Student: The target is a thioredoxin-like fold domain-containing protein from Nitrososphaerota: MLNAGVKQNHAIEIFSAGCPLCRHITDEVEIGKCEGCSQTVYDINNMTDGVKRKMRDYGITSVPATIIDGNIKVVGIPDFPWICSDELYQKLKKEYPLRKS

The starting design is a 93-residue minibinder: SPSKWKSLNLRVERKKNGDYVVTIILSDKRGKEVLFEEIAIVRSFDDIRRFIRRVLREQGVSDKEIEQIINIFDKLAELAPDRVEIFHEVLVN

This is the structural model for those sequences.
Amino acid sequence: MLNAGVKQNHAIEIFSAGCPLCRHITDEVEIGKCEGCSQTVYDINNMTDGVKRKMRDYGITSVPATIIDGNIKVVGIPDFPWICSDELYQKLKKEYPLRKS
Amino acid sequence: SPSKWKSLNLRVERKKNGDYVVTIILSDKRGKEVLFEEIAIVRSFDDIRRFIRRVLREQGVSDKEIEQIINIFDKLAELAPDRVEIFHEVLVN
């Protein structure tokens, strides 16, 4: 149970091909995200130059791919529930860093 | 016959010698049990596309879905020609 006095403000970016799997994942994230979190879905079938730049900068070579706060990258089908909590995002930061140092 | 949803993982990786290693995996709907896997080593994007079309057609994926997957591959390869991975859900007849 999350503390009511702590606000979560994660920025969630999903790169999608618009397929049923991609839609399932975007729906699951939308349901499970915190009220203060945001979700943006980029359709690779209609890539603007800005989206192409993000994909190159994030190293997106897979769809679906989910970027959180510009520092977490989860590709494909997640094997965990999308339920907003500090524990989830700490786990994701540890297990799925966008860049491995 | 009843169609079934299956999980597709398609991976294309370019090796240092210029070969492309193409892997196609079909699993149950949740991706838990591998039902089919085929790997090819080819030299060109045209060969990659032919391999994808042949394998998916043999597995009962519709031509419409196959071309959707090919289009996704083409878009990702434009940005990252050395490594592409697609996770997709396909209807198999």
């Amino acid at each position: 149970m999350l503390n009511a006095g702590v606000k979560q403000n994660h920025a969630i970016e999903i790169f999608s091909a618009g397929c049923p799997l991609c839609r399932h994942i975007t729906d699951e994230v939308e349901i499970g995200k915190c009220e203060g979190c945001s979700q943006t879905v980029y359709d690779i079938n209609n890539m603007t130059d800005g989206v192409k730049r993000k994909m190159r900068d994030y190293g997106i070579t897979s769809v679906p791919a989910t970027i959180i706060d510009g520092n977490i990258k989860v590709v494909g089908i997640p094997d965990f529930p999308w339920i907003c909590s500090d524990e989830l995002y700490q786990k994701l930061k540890k297990e799925y860093p966008l860049r491995k140092s | 016959s009843p169609s079934k949803w299956k999980s597709l993982n398609l991976r294309v990786e370019r090796k240092k010698n210029g070969d492309y290693v193409v892997t196609i995996i079909l699993s149950d709907k949740r991706g838990k049990e591998v039902l089919f896997e085929e790997i090819a080593i080819v030299r060109s994007f045209d060969d990659i596309r032919r391999f994808i079309r042949r394998v998916l057609r043999e597995q009962g994926v519709s031509d419409k879905e196959i071309e959707q997957i090919i289009n996704i591959f083409d878009k990702l390869a434009e940005l990252a020609p050395d490594r592409v991975e697609i996770f997709h859900e396909v209807l198999v007849n």

Where do they meet?

Tutor: The binder's helix 2 lies against the target's Ala17, Ile44, Met47, Lys52, Met55 and Val63, while its strand 4 forms backbone hydrogen bonds with target Thr61 and Val63. All structures and outcomes here come from comparing computed complexes, with nothing measured.

Student: On helix 2, Ile72 touches target Ala17, and Lys75 touches target Met47. What do I72R and K75E do?

Tutor: Predicted binding is greatly reduced, and no reliable pose emerges. The charges may suit these nonpolar partners poorly, though either swap could be responsible.

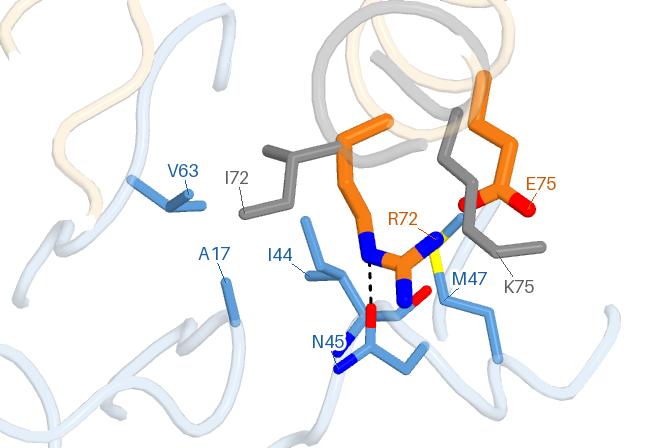
I72R and K75E near target Ala17 and Met47, with old side chains gray, new ones orange and target residues blue. Each close-up shows one of several predicted models, with close polar atoms joined by dashes; the description keeps to bonds found in a majority of the models.

Student: Binder Glu85 makes the backbone bonds to target Thr61 and Val63. What about E85T?

Tutor: It reduces predicted binding. Both the bond to Val63 and binder Ile86's contact with it disappear, suggesting looser strand pairing.

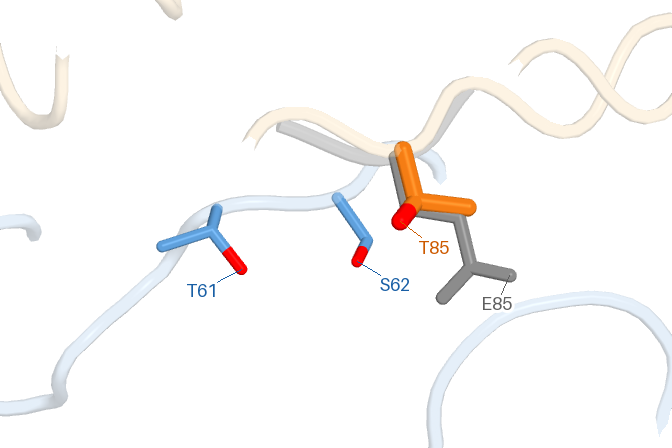
E85T beside target Thr61 and Ser62.

Student: On that strand, Ile86 touches target Val63, while Phe87 bonds to its backbone and contacts target Val63, Val75 and Gly76. And I86L with F87Y?

Tutor: Predicted binding is reduced. The mutant's placement is uncertain, so contacts cannot say which swap matters.

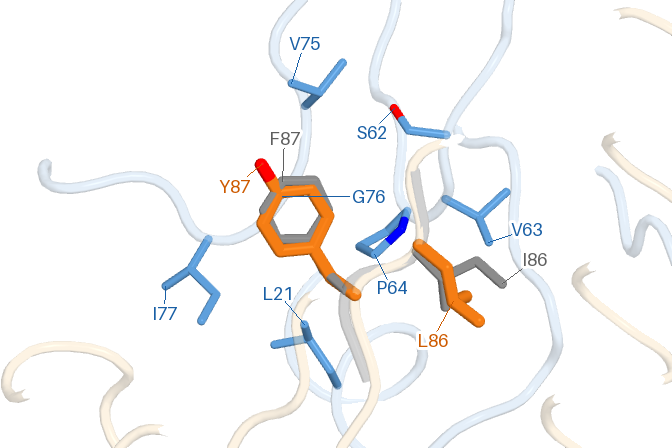
I86L and F87Y near target Val63, Val75 and Gly76.

Student: And F87L alone, at that same patch?

Tutor: Again predicted binding is reduced, without a dependable pose. Leucine may be too small to replace the ring.

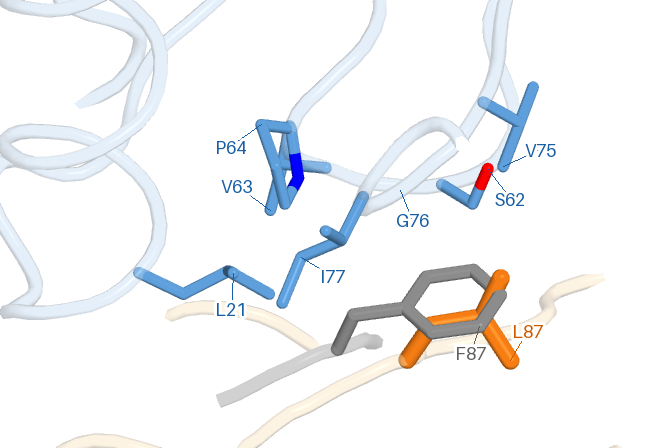
F87L near target Val63, Val75 and Gly76.

Student: Also on strand 4, Arg83 grazes target Thr61, and Glu89 grazes target Pro20 and Leu21. What of R83H with E89Y?

Tutor: Predicted binding is essentially unchanged. Tyr89 settles against Pro20 and Leu21, and binder Leu76 reaches Thr61, but binder Ile86 leaves target Val63. Gains and losses may cancel.

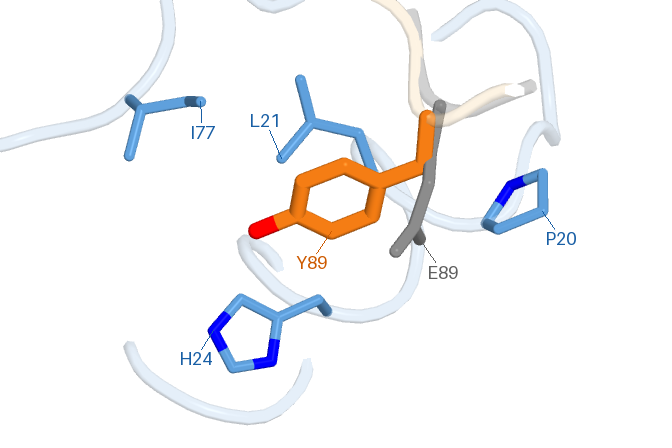
E89Y near target Pro20 and Leu21.

Student: Binder Glu85 pairs with the target backbone, and His88 rests on target Cys19. How do E85Y and H88F fare?

Tutor: They sharply reduce predicted binding. No trustworthy pose remains to show which new ring is the trouble.

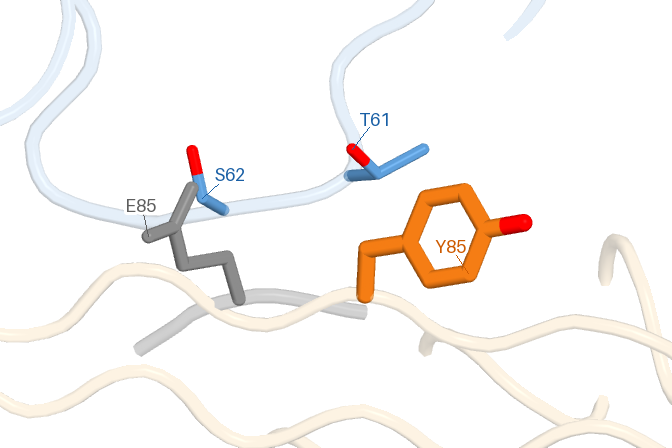
E85Y beside target Thr61 and Ser62.

Student: Binder Leu79 contacts target Met47, Lys52 and Met55, Arg83 skims target Thr61, and Arg50 on helix 1 has no stable contact. What about R50S, L79V and R83E?

Tutor: Predicted binding is improved, making this the best design so far. Val79 keeps leucine's partners, binder Glu83 and Leu76 rest on target Thr61, and binder Lys75 gains target Ile44, although binder Ile86 leaves target Val63. The helix may sit more snugly, but no single swap can be credited.

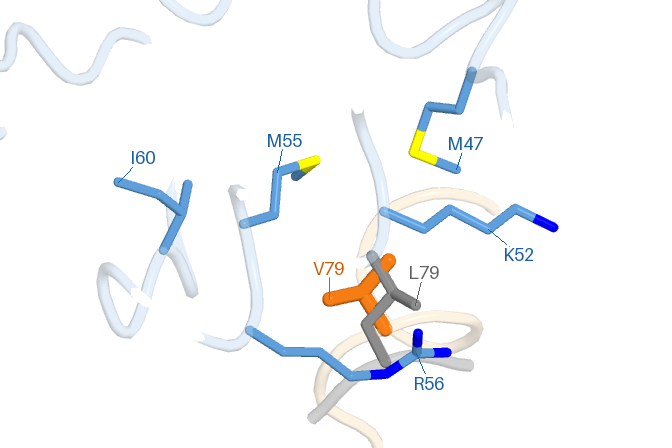
L79V among target Met47, Lys52 and Met55.

Student: Building on that, what do W5E and S7L do? Neither strand 1 residue steadily touches the target.

Tutor: They improve predicted binding, and both carry forward. Leu7 now meets target Ile77, a hydrophobic pairing that plausibly helps, though W5E may contribute.

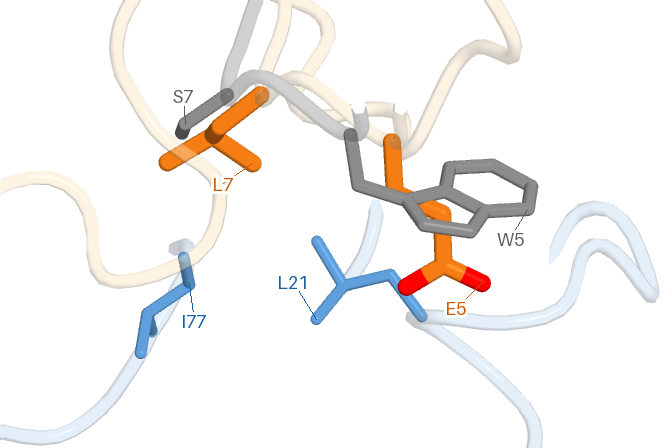
W5E and S7L with target Leu21 and Ile77.

Student: Binder Leu7 touches that Ile77, and Leu76 sits among target Ile44, Thr61, Ser62 and Val63. What follows from L7I with L76E?

Tutor: Greatly reduced predicted binding, with no settled pose. Burying a carboxylate in that largely nonpolar hollow is the likelier cause.

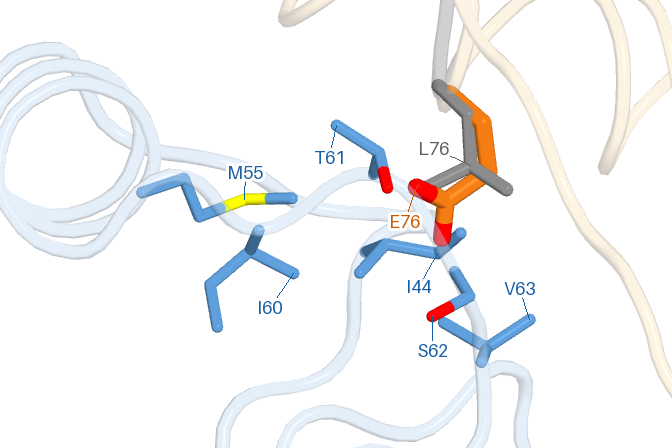
L76E laid onto the earlier design's pose, near target Ile44, Met55 and Val63.

Student: And L76W, V79E and E83T? The old residues touch that hollow, the patch around target Met55, and target Thr61, respectively.

Tutor: Predicted binding is strongly reduced, and the binder cannot be placed reliably. Bulk at 76 or charge at 79 could disrupt the helix's fit.

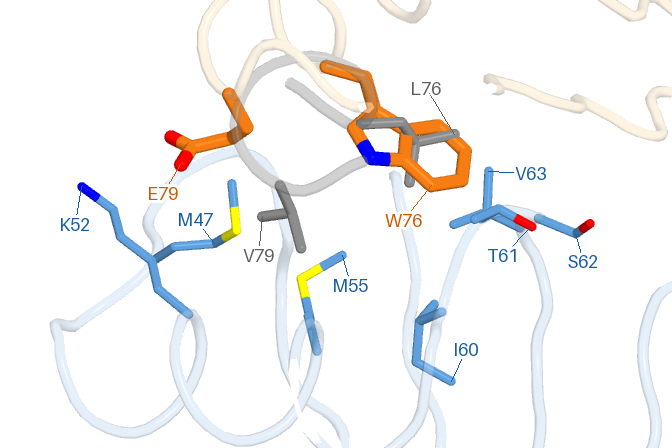
L76W and V79E near target Met47, Met55 and Val63.

Student: Binder Lys75 lies across target Ile44 and Met47. What if K75Q joins L76A in the hollow and E83R beside target Thr61?

Tutor: This mutant's predicted binding is also much reduced, its pose unresolved. Alanine may leave a cavity, but the three effects cannot be separated.

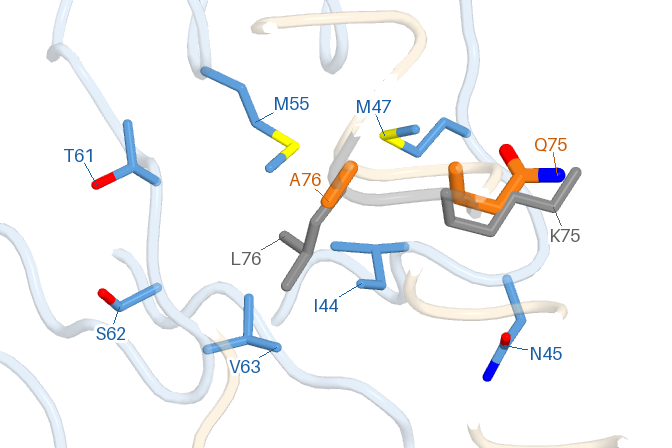
K75Q and L76A near target Ile44, Met47 and Val63.

Student: Binder Phe87 now contacts target Pro64 and Gly76 and bonds to target Val63. What about F87I, with L7M by target Ile77 and E83D by target Thr61?

Tutor: Predicted binding is greatly reduced. Met7 loses steady contact, Asp83 hardly reaches Thr61, and Ile87 only brushes Val63. Binder Glu85 loses its bond to Val63, and binder Glu89 leaves target Leu21, suggesting that strand 4 peels away.

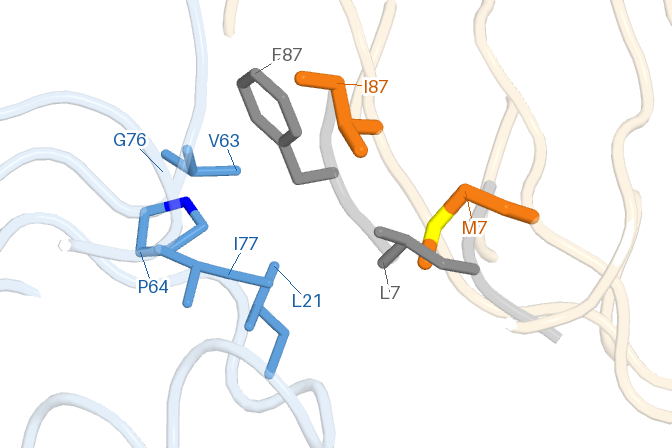
F87I and L7M near target Val63, Gly76 and Ile77.

Student: What does K75V alone do, over target Ile44 and Met47?

Tutor: It reduces predicted binding severely. Valine keeps both partners, while binder Val79 loses target Lys52. The contacts hardly explain so large an effect; valine's low helix propensity might contribute.

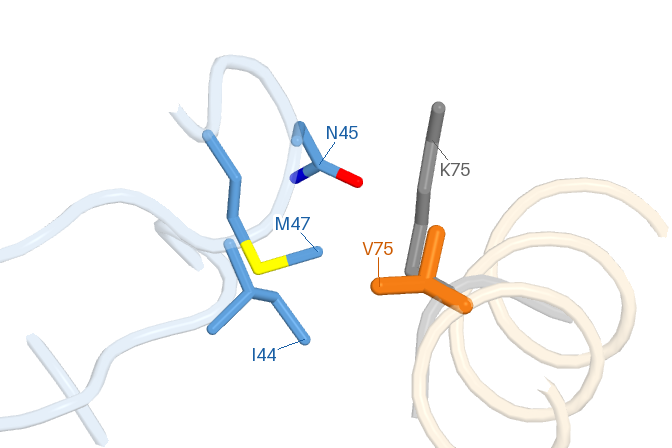
K75V beside target Ile44, Asn45 and Met47.

Student: Binder Glu89 currently touches target Leu21. What about E89W?

Tutor: Predicted binding is greatly improved, and this becomes the best design so far. Trp89 spans target Pro20, Leu21, His24 and Ile77. Its broad ring probably covers a mostly nonpolar patch that glutamate left exposed.

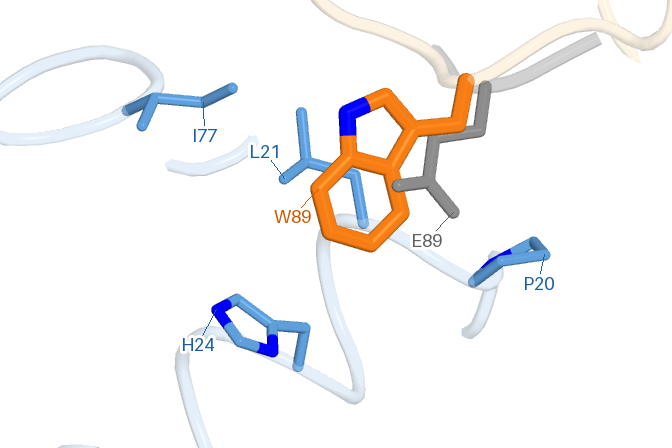
E89W with target Pro20, Leu21, His24 and Ile77.

Student: Binder Pro2, in a loop, has no lasting contact, and Val84 on strand 4 grazes target Thr61. And P2S with V84F?

Tutor: Predicted binding is reduced. Phe84 leans on Thr61 and binder Ile86 regains target Val63, but binder Leu76 and Glu83 lose Thr61, and Leu76 also loses target Ser62. The ring may displace useful neighbours.

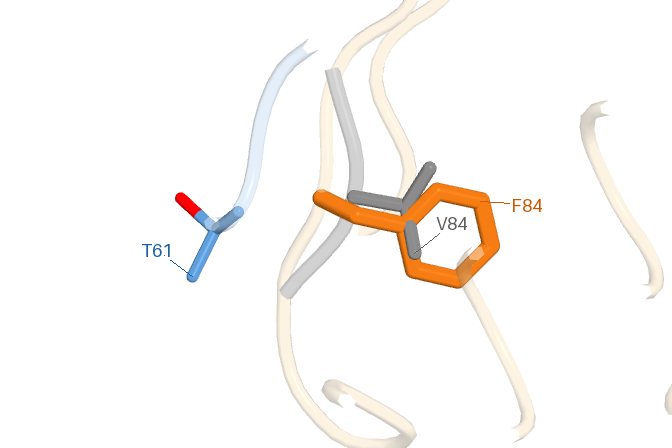
V84F beside target Thr61.

Student: How does L76Y alone fare, where leucine meets target Ile44 and Thr61 through Val63?

Tutor: It greatly reduces predicted binding. Tyr76 adds target Met55 and Ile60 and a hydrogen bond to target Ser62's backbone. However, binder Lys75 loses target Met47, and binder Glu78 and Val79 lose target Lys52. The larger ring probably props the helix away, so extra contacts at one position can mislead.

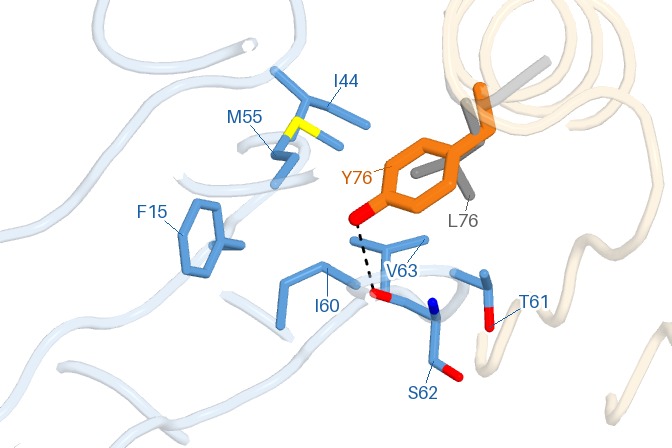
L76Y among target Ile44, Met55, Ile60 and Ser62.

Student: What about L76F there, with K75M over target Ile44 and Met47, and F87L where the ring touches target Val75 and Gly76?

Tutor: Predicted binding is again sharply reduced. Phe76 adds target Met55 and Ile60, but Met75 loses Ile44, Leu87 loses Val75, and binder Trp89 loses target Ile77. Crowding at 76 and underfilling at 87 may both matter.

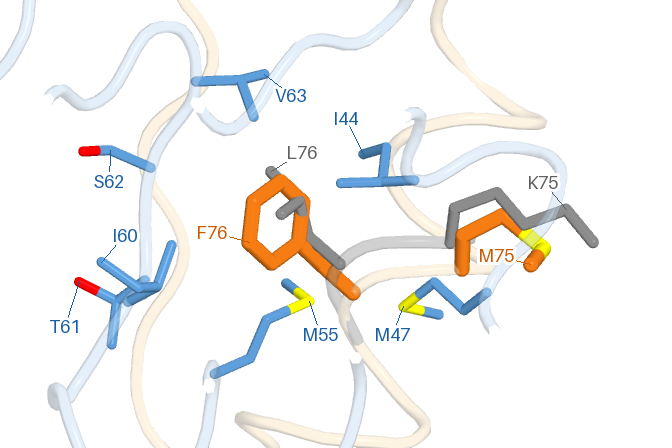
K75M and L76F near target Ile44, Met47 and Met55.

Student: Binder Trp89 covers target Pro20, Leu21, His24 and Ile77. What happens with W89Y?

Tutor: Predicted binding is reduced. Tyrosine keeps only Pro20 and Leu21, suggesting that one ring cannot span the patch.

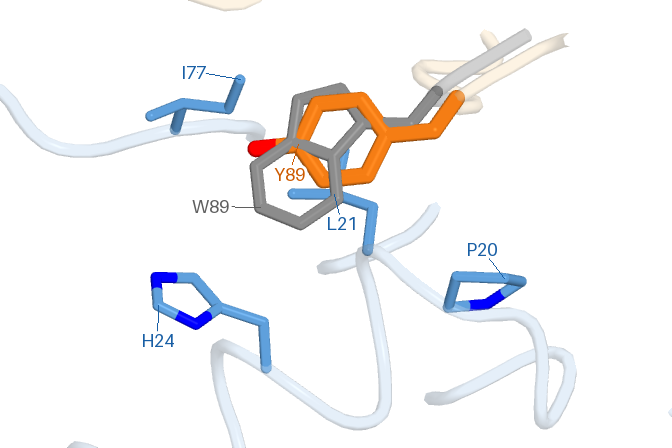
W89Y with target Pro20, Leu21, His24 and Ile77.

Student: Binder Glu78 forms a salt bridge with target Lys52, and Glu85 bonds to target Thr61 and Val63. What of E78R with E85S?

Tutor: The pair reduces predicted binding. Ser85 keeps both backbone bonds, but the salt bridge is gone, binder Lys75 shifts from target Met47 to Asn45, and binder Leu76 and Glu83 lose Thr61. Reversing the charge facing lysine is a plausible cause, though it is not isolated.

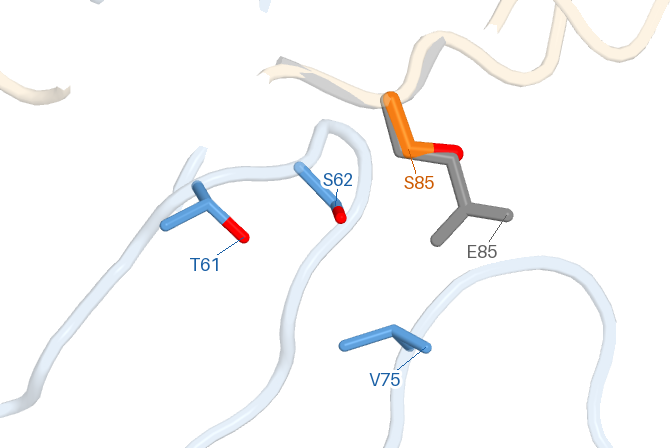
E85S near target Thr61, Ser62 and Val75.

Student: Which design is best overall?

Tutor: The one carrying W5E, S7L, R50S, L79V, R83E and E89W, with a confidently modelled interface and predicted binding greatly improved over the start: SPSKEKLLNLRVERKKNGDYVVTIILSDKRGKEVLFEEIAIVRSFDDIRSFIRRVLREQGVSDKEIEQIINIFDKLAEVAPDEVEIFHWVLVN

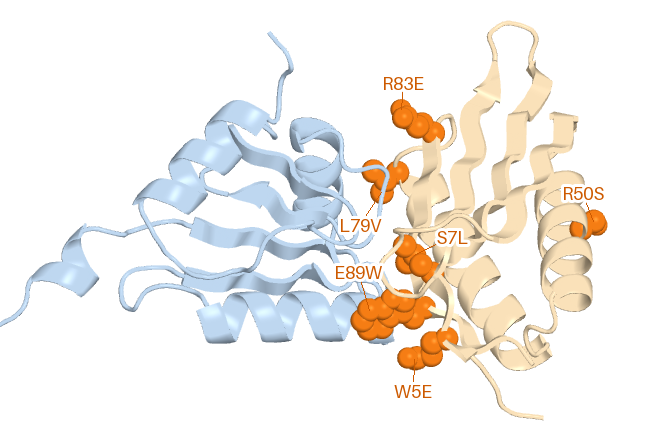
The final complex, with the target pale blue, the binder pale orange and side chains that differ from the start as orange spheres.

Student: So what does this target want from a binder?

Tutor: The predictions favor a paired strand flanked by well-fitted nonpolar contacts. On the binder's strand 4, that means backbone bonds from Glu85 and Phe87, the phenylalanine ring against target Val75 and Gly76, and, most clearly, tryptophan at 89 across target Pro20, Leu21, His24 and Ile77.

On helix 2, they favor a medium-sized leucine at 76, lysine's long chain at 75, and an acidic residue at 78 facing target Lys52. Binder Leu7, Val79 and Glu83 also appear suitable, though each arrives with other swaps.

They disfavor valine at binder position 75, threonine at 85 and smaller aliphatic residues at 87. Mutants with an aromatic ring, a charge or alanine at 76 all fare poorly, although only tyrosine is tried alone, and charges at 72 or 79 look risky.